# Nanobody design against a Microbacterium cupredoxin domain

The target is a cupredoxin domain-containing protein from Microbacterium, possibly just one domain of it: MKRLVAGTALALSAAVLAGCSSDTGVTPTGETTTVTVQVDGMHYTPAEIEVPVGDELVVEFENTGLDLHDISFGNGEASERLNPGDTETIEVGVVGEDMEFWCSVSNHREMGMEGMIVVTD

The starting binder was a nanobody (VHH) of 118 residues: QVQLQESGGGLVQAGGSLRLSCAASGSVSSIYTMGWYRQAPGKEREFVAAISSDGETYYADSVKGRFTISRDNAKNTVYLQMNSLKPEDTAVYYCAVKLSEWVDVEYWGQGTQVTVSS

Co-folded model of the target and the binder:
Amino acid sequence: MKRLVAGTALALSAAVLAGCSSDTGVTPTGETTTVTVQVDGMHYTPAEIEVPVGDELVVEFENTGLDLHDISFGNGEASERLNPGDTETIEVGVVGEDMEFWCSVSNHREMGMEGMIVVTD
Amino acid sequence: QVQLQESGGGLVQAGGSLRLSCAASGSVSSIYTMGWYRQAPGKEREFVAAISSDGETYYADSVKGRFTISRDNAKNTVYLQMNSLKPEDTAVYYCAVKLSEWVDVEYWGQGTQVTVSS
Repeated sequence: MKRLVAGTALALSAAVLAGCSSDTGVTPTGETTTVTVQVDGMHYTPAEIEVPVGDELVVEFENTGLDLHDISFGNGEASERLNPGDTETIEVGVVGEDMEFWCSVSNHREMGMEGMIVVTD
Repeated sequence: QVQLQESGGGLVQAGGSLRLSCAASGSVSSIYTMGWYRQAPGKEREFVAAISSDGETYYADSVKGRFTISRDNAKNTVYLQMNSLKPEDTAVYYCAVKLSEWVDVEYWGQGTQVTVSS
């Protein structure tokens, strides 16, 4: 969980170097979790991704459906819109808390095309 | 309410060719997307090819340049021409269709076996 930093020079020396500049405020583990996510109709498989807290998450997204799909993450990372049969690897980044992901194409999210990254200890 | 029937599978030597067909019948007035998937024993189902109502085609990288998908909208039939077949293409091939862009329903055939011997 990241706090708003009001530009105090004293807090700079220790906390800033701990990696508060680019992530969720969690200390990176240095490990990577890689998960393949596929499409089945208007659903992701898997729709729930467990990631050890502080791991870097890499998603290999495969559009195995008959429609245009993408995958967007709550931290702003996203794939391109993929045609049927296309793939893309997304470096999601260090995960410090639960995060939603969804399809941004048309009304696919409203049709149920969403999932959750769940952090584990 | 929609039924799909595949045909054209069989046994073929590596380097050979087969042509699969899949006819849709029942309550069909038009079909948005038609496609093919395959599943080898002990493996997950994988995408092979798809063709939209506008004639746009999509292929898995593993078959690009060797397989050609086409459709005959008047007959609600999709075809898969498979050339330069490899033992790795051995699988049950399934036809799949989606009737509408807006409806989350896909119809599937019963599958046809393709076996490529070396």

The target site lay mostly in loops: G41 and M42, T64 through L68, N83 and P84, and S106 and N107. Strands contributed D40, H43, E62, N63 and G85, and the helical residues were E110 and M111. Numbering runs sequentially along each chain and follows no antibody scheme.

All structures and effects of sequence changes were inferred from computation, not measured. Each variant was made from the running best and compared with it, beginning with a starting design that could not be placed reliably on the target.

## 1. K98R

Replacing binder K98 with arginine in CDR3 raised predicted affinity greatly. The lysine design had no dependable binding geometry, whereas R98 lay against target M42 and formed a salt bridge with target D67. Arginine's flat guanidinium group can pair with a carboxylate while offering a broad surface to a methionine, which may explain its advantage over the equally charged lysine. This variant became the running best.

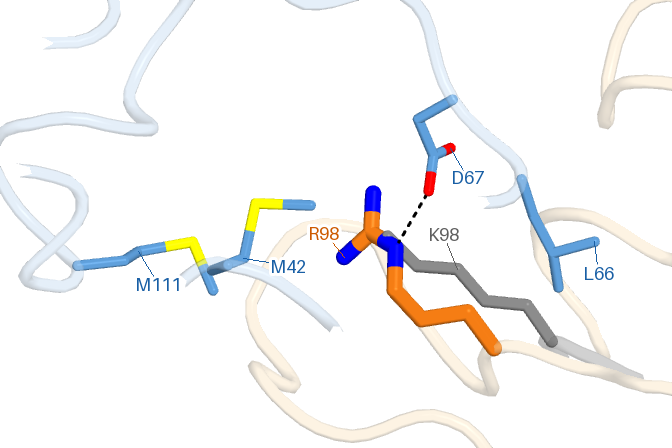
K98R is shown near target M42, L66, D67 and M111, with the old side chain gray, the new one orange and target residues blue. In every panel, a dashed line is a polar contact in that particular model; only those that persist from model to model count as bonds in the text.

## 2. R98Y

With R98Y, predicted affinity fell sharply. The arginine had engaged target M42 and D67, but the tyrosine variant had no reliable placement. An aromatic ring can suit methionine, yet it offers aspartate no positive charge, so the salt bridge was probably missed. R98 stayed.

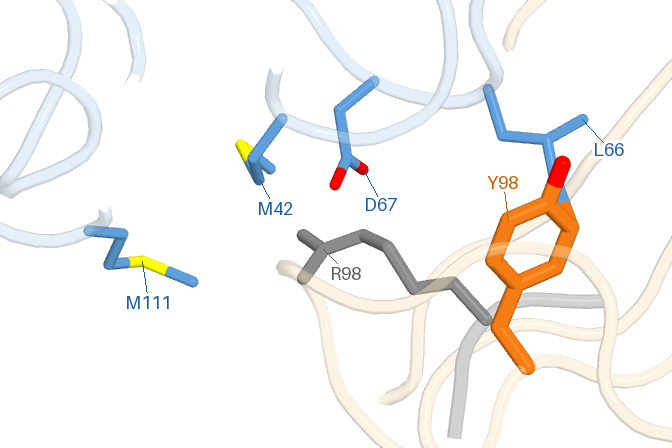
R98Y is shown beside target M42, L66, D67 and M111.

## 3. Y58F

Y58F, in CDR2, brought a large fall in predicted affinity. Binder Y58 had rested against target N83 and P84, and with phenylalanine the binding geometry became uncertain. Only a hydroxyl was removed, and it had shown no hydrogen bond to the target, so the contacts do not explain the loss. The tyrosine was retained.

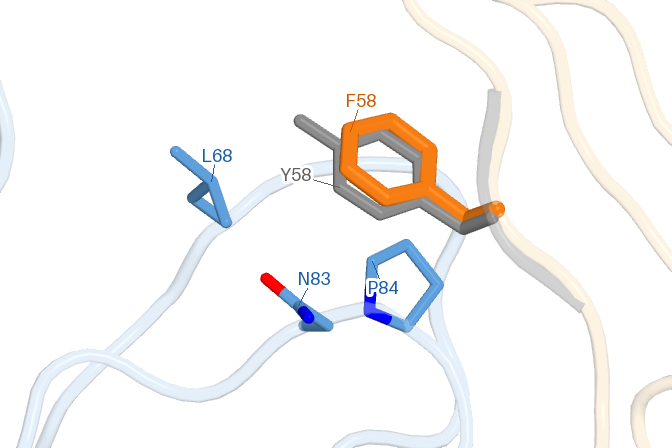
Y58F is overlaid on the earlier pose near target L68, N83 and P84.

## 4. Y58D

Predicted affinity dropped steeply with Y58D. The tyrosine's contact with target N83 and P84 gave way to an unresolved interface. Aromatic faces often stack well against proline, and a short, charged aspartate would be a poor substitute for that surface. The replacement was discarded.

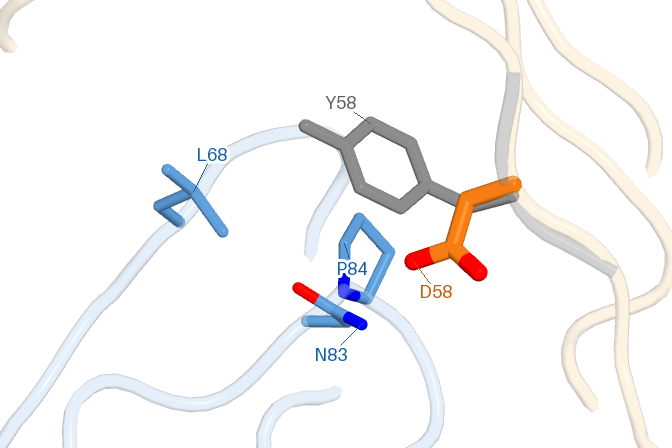
Y58D is laid onto the earlier pose beside target L68, N83 and P84.

## 5. E106D

Shortening binder E106 to aspartate in CDR3 lowered predicted affinity greatly. The glutamate had touched target G41 and L66 and hydrogen-bonded to the L66 backbone, despite sitting near the like charges of D40 and D67. The variant could not be positioned with confidence. Aspartate kept the charge but perhaps lacked the reach for that bond, and E106 remained.

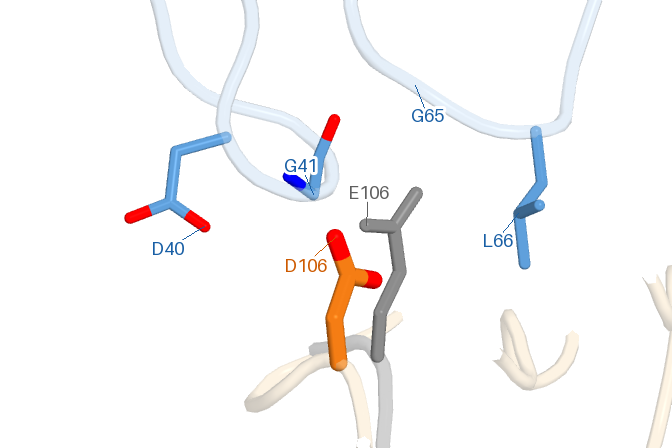
E106D is overlaid on the earlier pose near target D40, G41, G65 and L66.

## 6. E106R

The charge reversal E106R also caused a large fall in predicted affinity. A positive residue might seem suited to the nearby target D40 and D67, but no dependable complex emerged. Arginine cannot accept a hydrogen bond as glutamate does, so the link to the target L66 backbone may have mattered more than charge matching. The running best was unchanged.

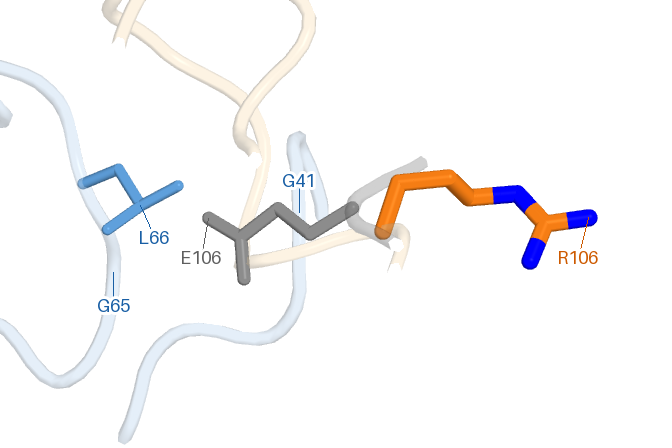
E106R is laid onto the earlier pose beside target G41, G65 and L66.

## 7. E101Q

For E101Q, in CDR3, predicted affinity fell a long way. Binder E101 had only grazed target S106, N107 and M111, yet swapping its acid for an amide left the placement uncertain. Such light contacts do not account for the result. The glutamate was kept.

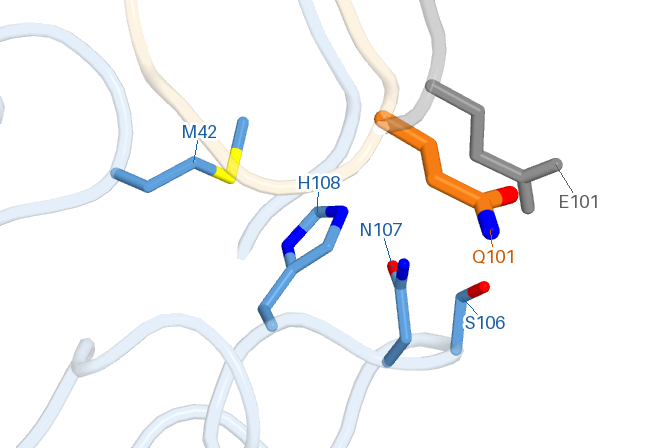
E101Q is overlaid on the earlier pose near target M42, S106, N107 and H108.

## 8. E106T

E106T sent predicted affinity sharply down. Where glutamate had reached target G41 and L66, threonine gave no trustworthy arrangement. Removing the negative charge beside D40 and D67 was not enough. Together with aspartate and arginine, this suggested that the position needed both length and a hydrogen-bond acceptor. E106 stayed.

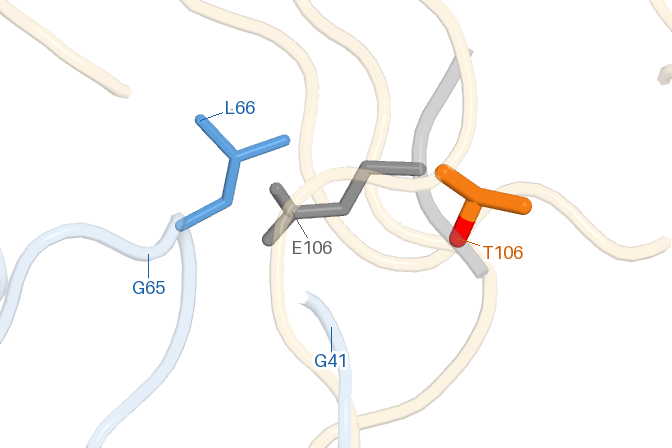
E106T is laid onto the earlier pose beside target G41, G65 and L66.

## 9. W102D

A large fall in predicted affinity followed W102D in CDR3. The tryptophan had lain against target N107, while the aspartate made no persistent target contact. Contact with target M42 also shifted from binder D104 to V103. Losing the broad indole ring probably removed useful surface and disturbed the loop, and the variant was dropped.

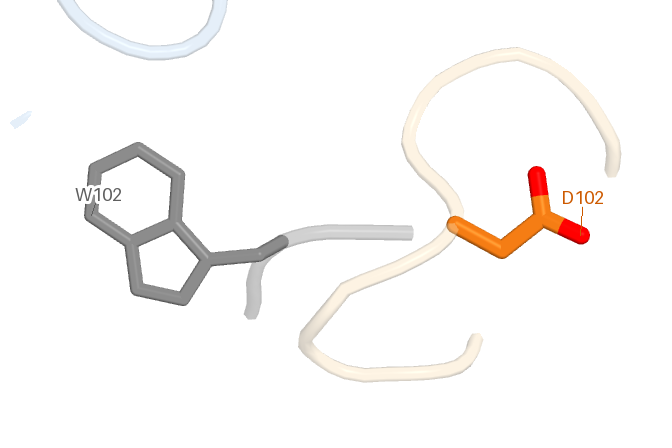
W102D is shown with the old binder laid onto the new pose and no target residue close enough to draw.

## 10. A96I

With A96I, at the base of CDR3, predicted affinity fell. Both alanine and isoleucine touched target L66, and binder D104 gained a hydrogen bond to the target M42 backbone. The contacts alone do not explain the decline, although a branched side chain may have crowded a spot where a methyl group sufficed. A96 was retained.

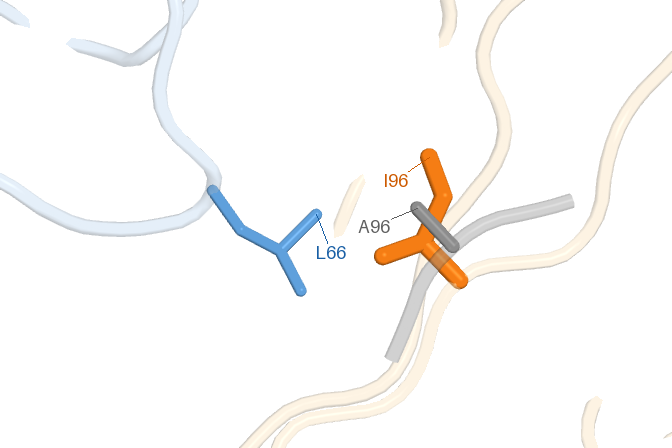
A96I is shown next to target L66.

## 11. V103D

Placing aspartate at binder V103 in CDR3 reduced predicted affinity greatly. The valine had brushed target M42 and M111, and the variant had no well-defined position on the target. A carboxylate beside two methionines could lose contact with water without gaining a polar partner. The valine stayed.

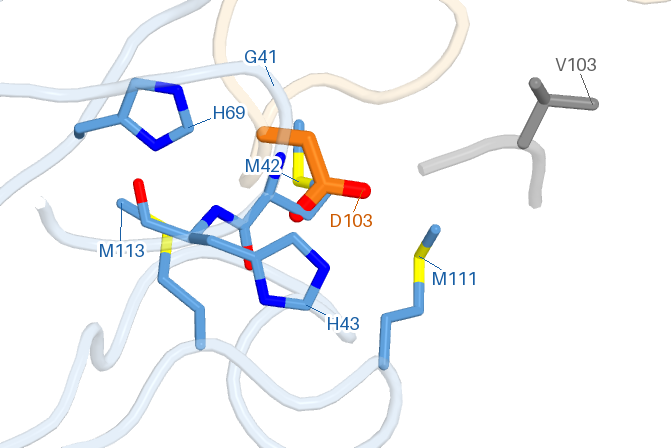
V103D is overlaid on the earlier pose near target M42, H43, M111 and M113.

## 12. R98V

Predicted affinity fell heavily with R98V. The arginine had contacted target M42 and paired with D67, whereas valine, short and uncharged, gave no reliable complex. Lysine, tyrosine and valine had all fared much worse than arginine, suggesting that neither charge nor nonpolar surface was sufficient alone. R98 remained.

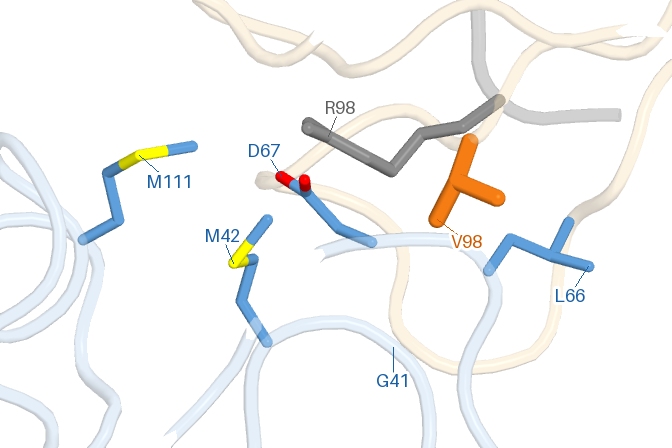
R98V is shown near target G41, M42, L66, D67 and M111.

## 13. V103N

V103N produced a steep fall in predicted affinity. Valine's faint contacts with target M42 and M111 gave way to an uncertain interface. Since neutral asparagine fared poorly too, charge alone was unlikely to explain the aspartate result. Nonpolar character or valine's influence on loop shape may have mattered, and V103 was kept.

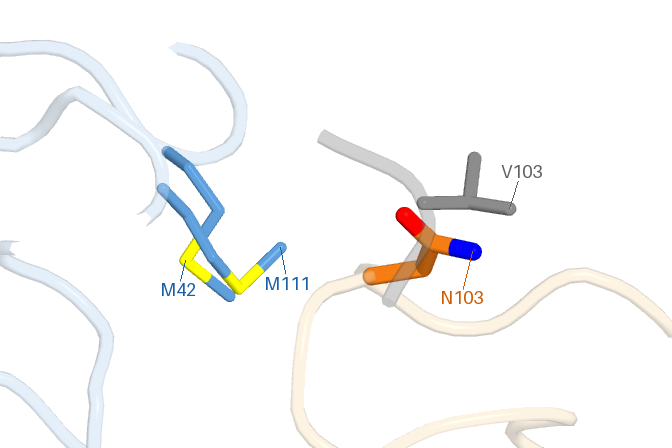
V103N is shown beside target M42 and M111.

## 14. E101L

When binder E101 became leucine, predicted affinity fell markedly. The glutamate had lightly touched target S106, N107 and M111, and the leucine was just as peripheral, skimming D67, N107 and M111. Binder D104 gained a hydrogen bond to the target M42 backbone, but binder T33 lost its bond to target D67. The cost may therefore have been indirect. The variant was set aside.

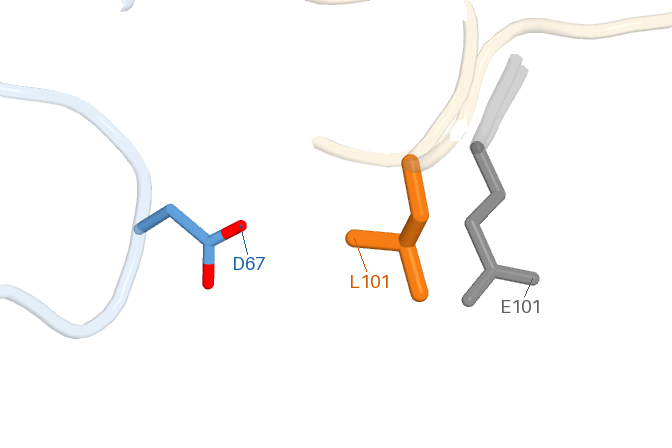
E101L is shown near target D67, with the old binder laid onto the new pose.

## 15. Y58L

The replacement Y58L led to a large fall in predicted affinity. Tyrosine had covered target N83 and P84, but the leucine variant could not be placed dependably. With phenylalanine and aspartate also far behind, the position seemed to need the whole tyrosine, ring and hydroxyl together. Y58 stayed.

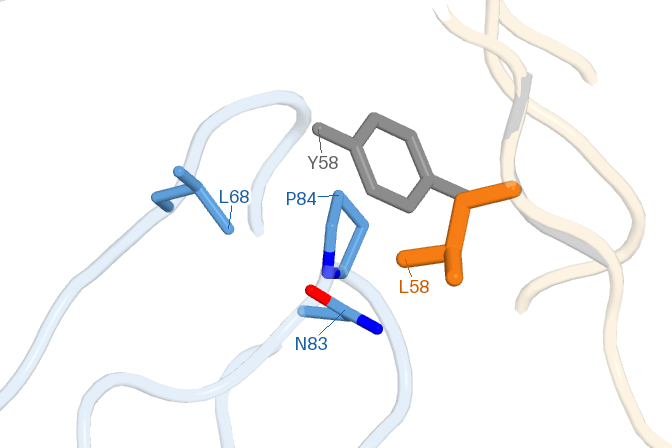
Y58L is overlaid on the earlier pose near target L68, N83 and P84.

## 16. D104P

Predicted affinity rose with D104P in CDR3. The aspartate had touched target M42, shared a backbone-to-backbone hydrogen bond with it, and hydrogen-bonded to target H43. Proline gave up the H43 bond but kept both M42 interactions and added contact with M111. The backbone of binder E101 also gained a hydrogen bond to target N107.

Proline's nonpolar ring plausibly suited the two methionines, and its restricted backbone may have steadied the loop. This variant, carrying K98R and D104P, became the running best.

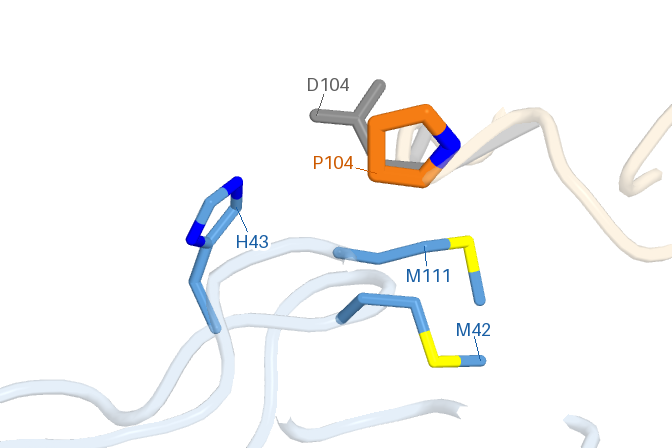
D104P is shown beside target M42, H43 and M111.

## 17. T33N

T33N, in CDR1, lowered predicted affinity greatly. Binder T33 had sat against target D67 and hydrogen-bonded to it. The asparagine contacted L66 instead, and the nanobody adopted a different pose. Although asparagine can also donate hydrogen bonds, threonine's compact hydroxyl seems to have fitted D67 better. T33 was retained.

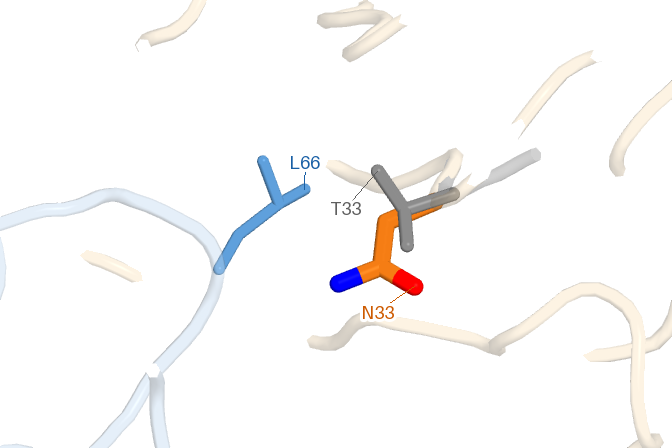
T33N is shown near target L66, with the old binder laid onto the new pose.

## 18. E106D

Repeated in the design containing P104, E106D again made predicted affinity fall, though less severely. Aspartate still touched target L66 and remained near the like charge of D67. It no longer sat close to D40, but it lost glutamate's G41 contact and hydrogen bond to the L66 backbone. Binder T33 also lost its packing against target D67. These changes supported the inference that reach mattered, and E106 stayed.

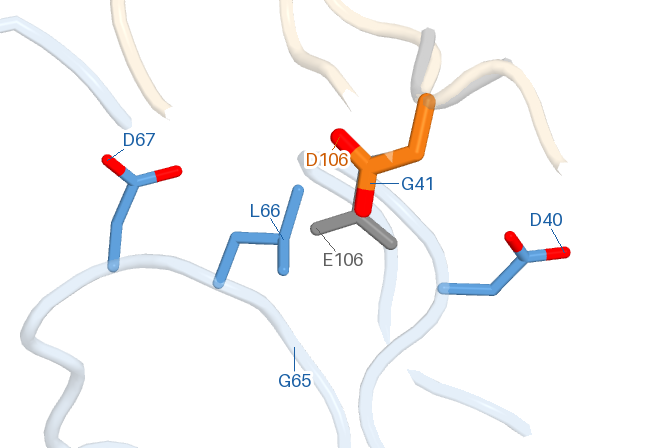
E106D is shown near target D40, G41, G65, L66 and D67.

## 19. E101L

In the design containing P104, E101L gave a large fall in predicted affinity. The backbone of E101 had hydrogen-bonded to target N107, while the leucine variant had no settled placement. Leucine has the same backbone groups, so that contact does not directly explain the preference for glutamate. The running best was unchanged.

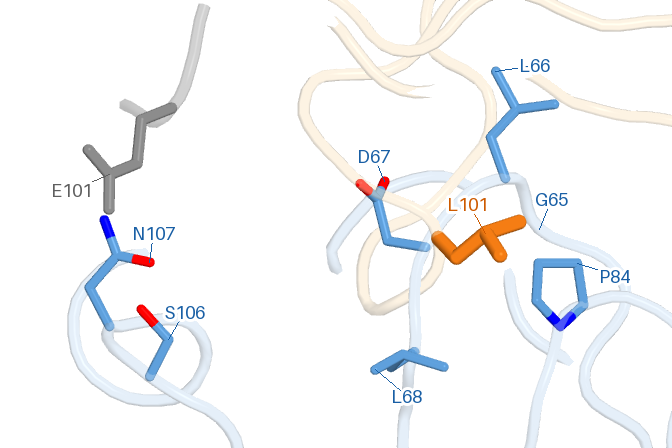
E101L is overlaid on the earlier pose near target L66, D67, S106 and N107.

## The final design and what the target wants

The overall best was variant 16, carrying K98R and D104P. Its interface was modelled with confidence, and its predicted affinity was far above that of the start.

Final sequence: QVQLQESGGGLVQAGGSLRLSCAASGSVSSIYTMGWYRQAPGKEREFVAAISSDGETYYADSVKGRFTISRDNAKNTVYLQMNSLKPEDTAVYYCAVRLSEWVPVEYWGQGTQVTVSS

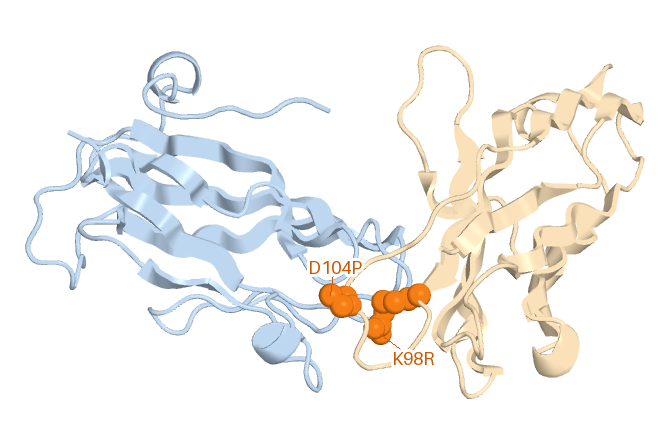
The final complex is shown with the target pale blue, the binder pale orange and the side chains that differ from the start as orange spheres.

The predictions favor two partners for target D67: a salt bridge from binder R98 and a hydrogen bond from T33. Around target M42 and M111, they favor proline at binder position 104, with nonpolar V103 beside it and R98 also against M42. Target L66 was best served by a small A96 and by E106, long enough to reach its backbone.

Aromatic binder residues covered much of the remaining site. Y58 lay against target L68, N83 and P84, and W102 against N107, E110 and M111. In the framework, Y37 touched target T64 and G65 and hydrogen-bonded to their backbone, while F47 met P84 and G85. Neither framework position was varied, so their importance remained untested.

The predictions argue against bulk at binder position 96, aspartate at 102, polar residues at 103, and even conservative replacements of Y58, E101 or E106. For this target, they favor keeping a well-placed hydrogen bond, as at E106, even when a like charge sits nearby.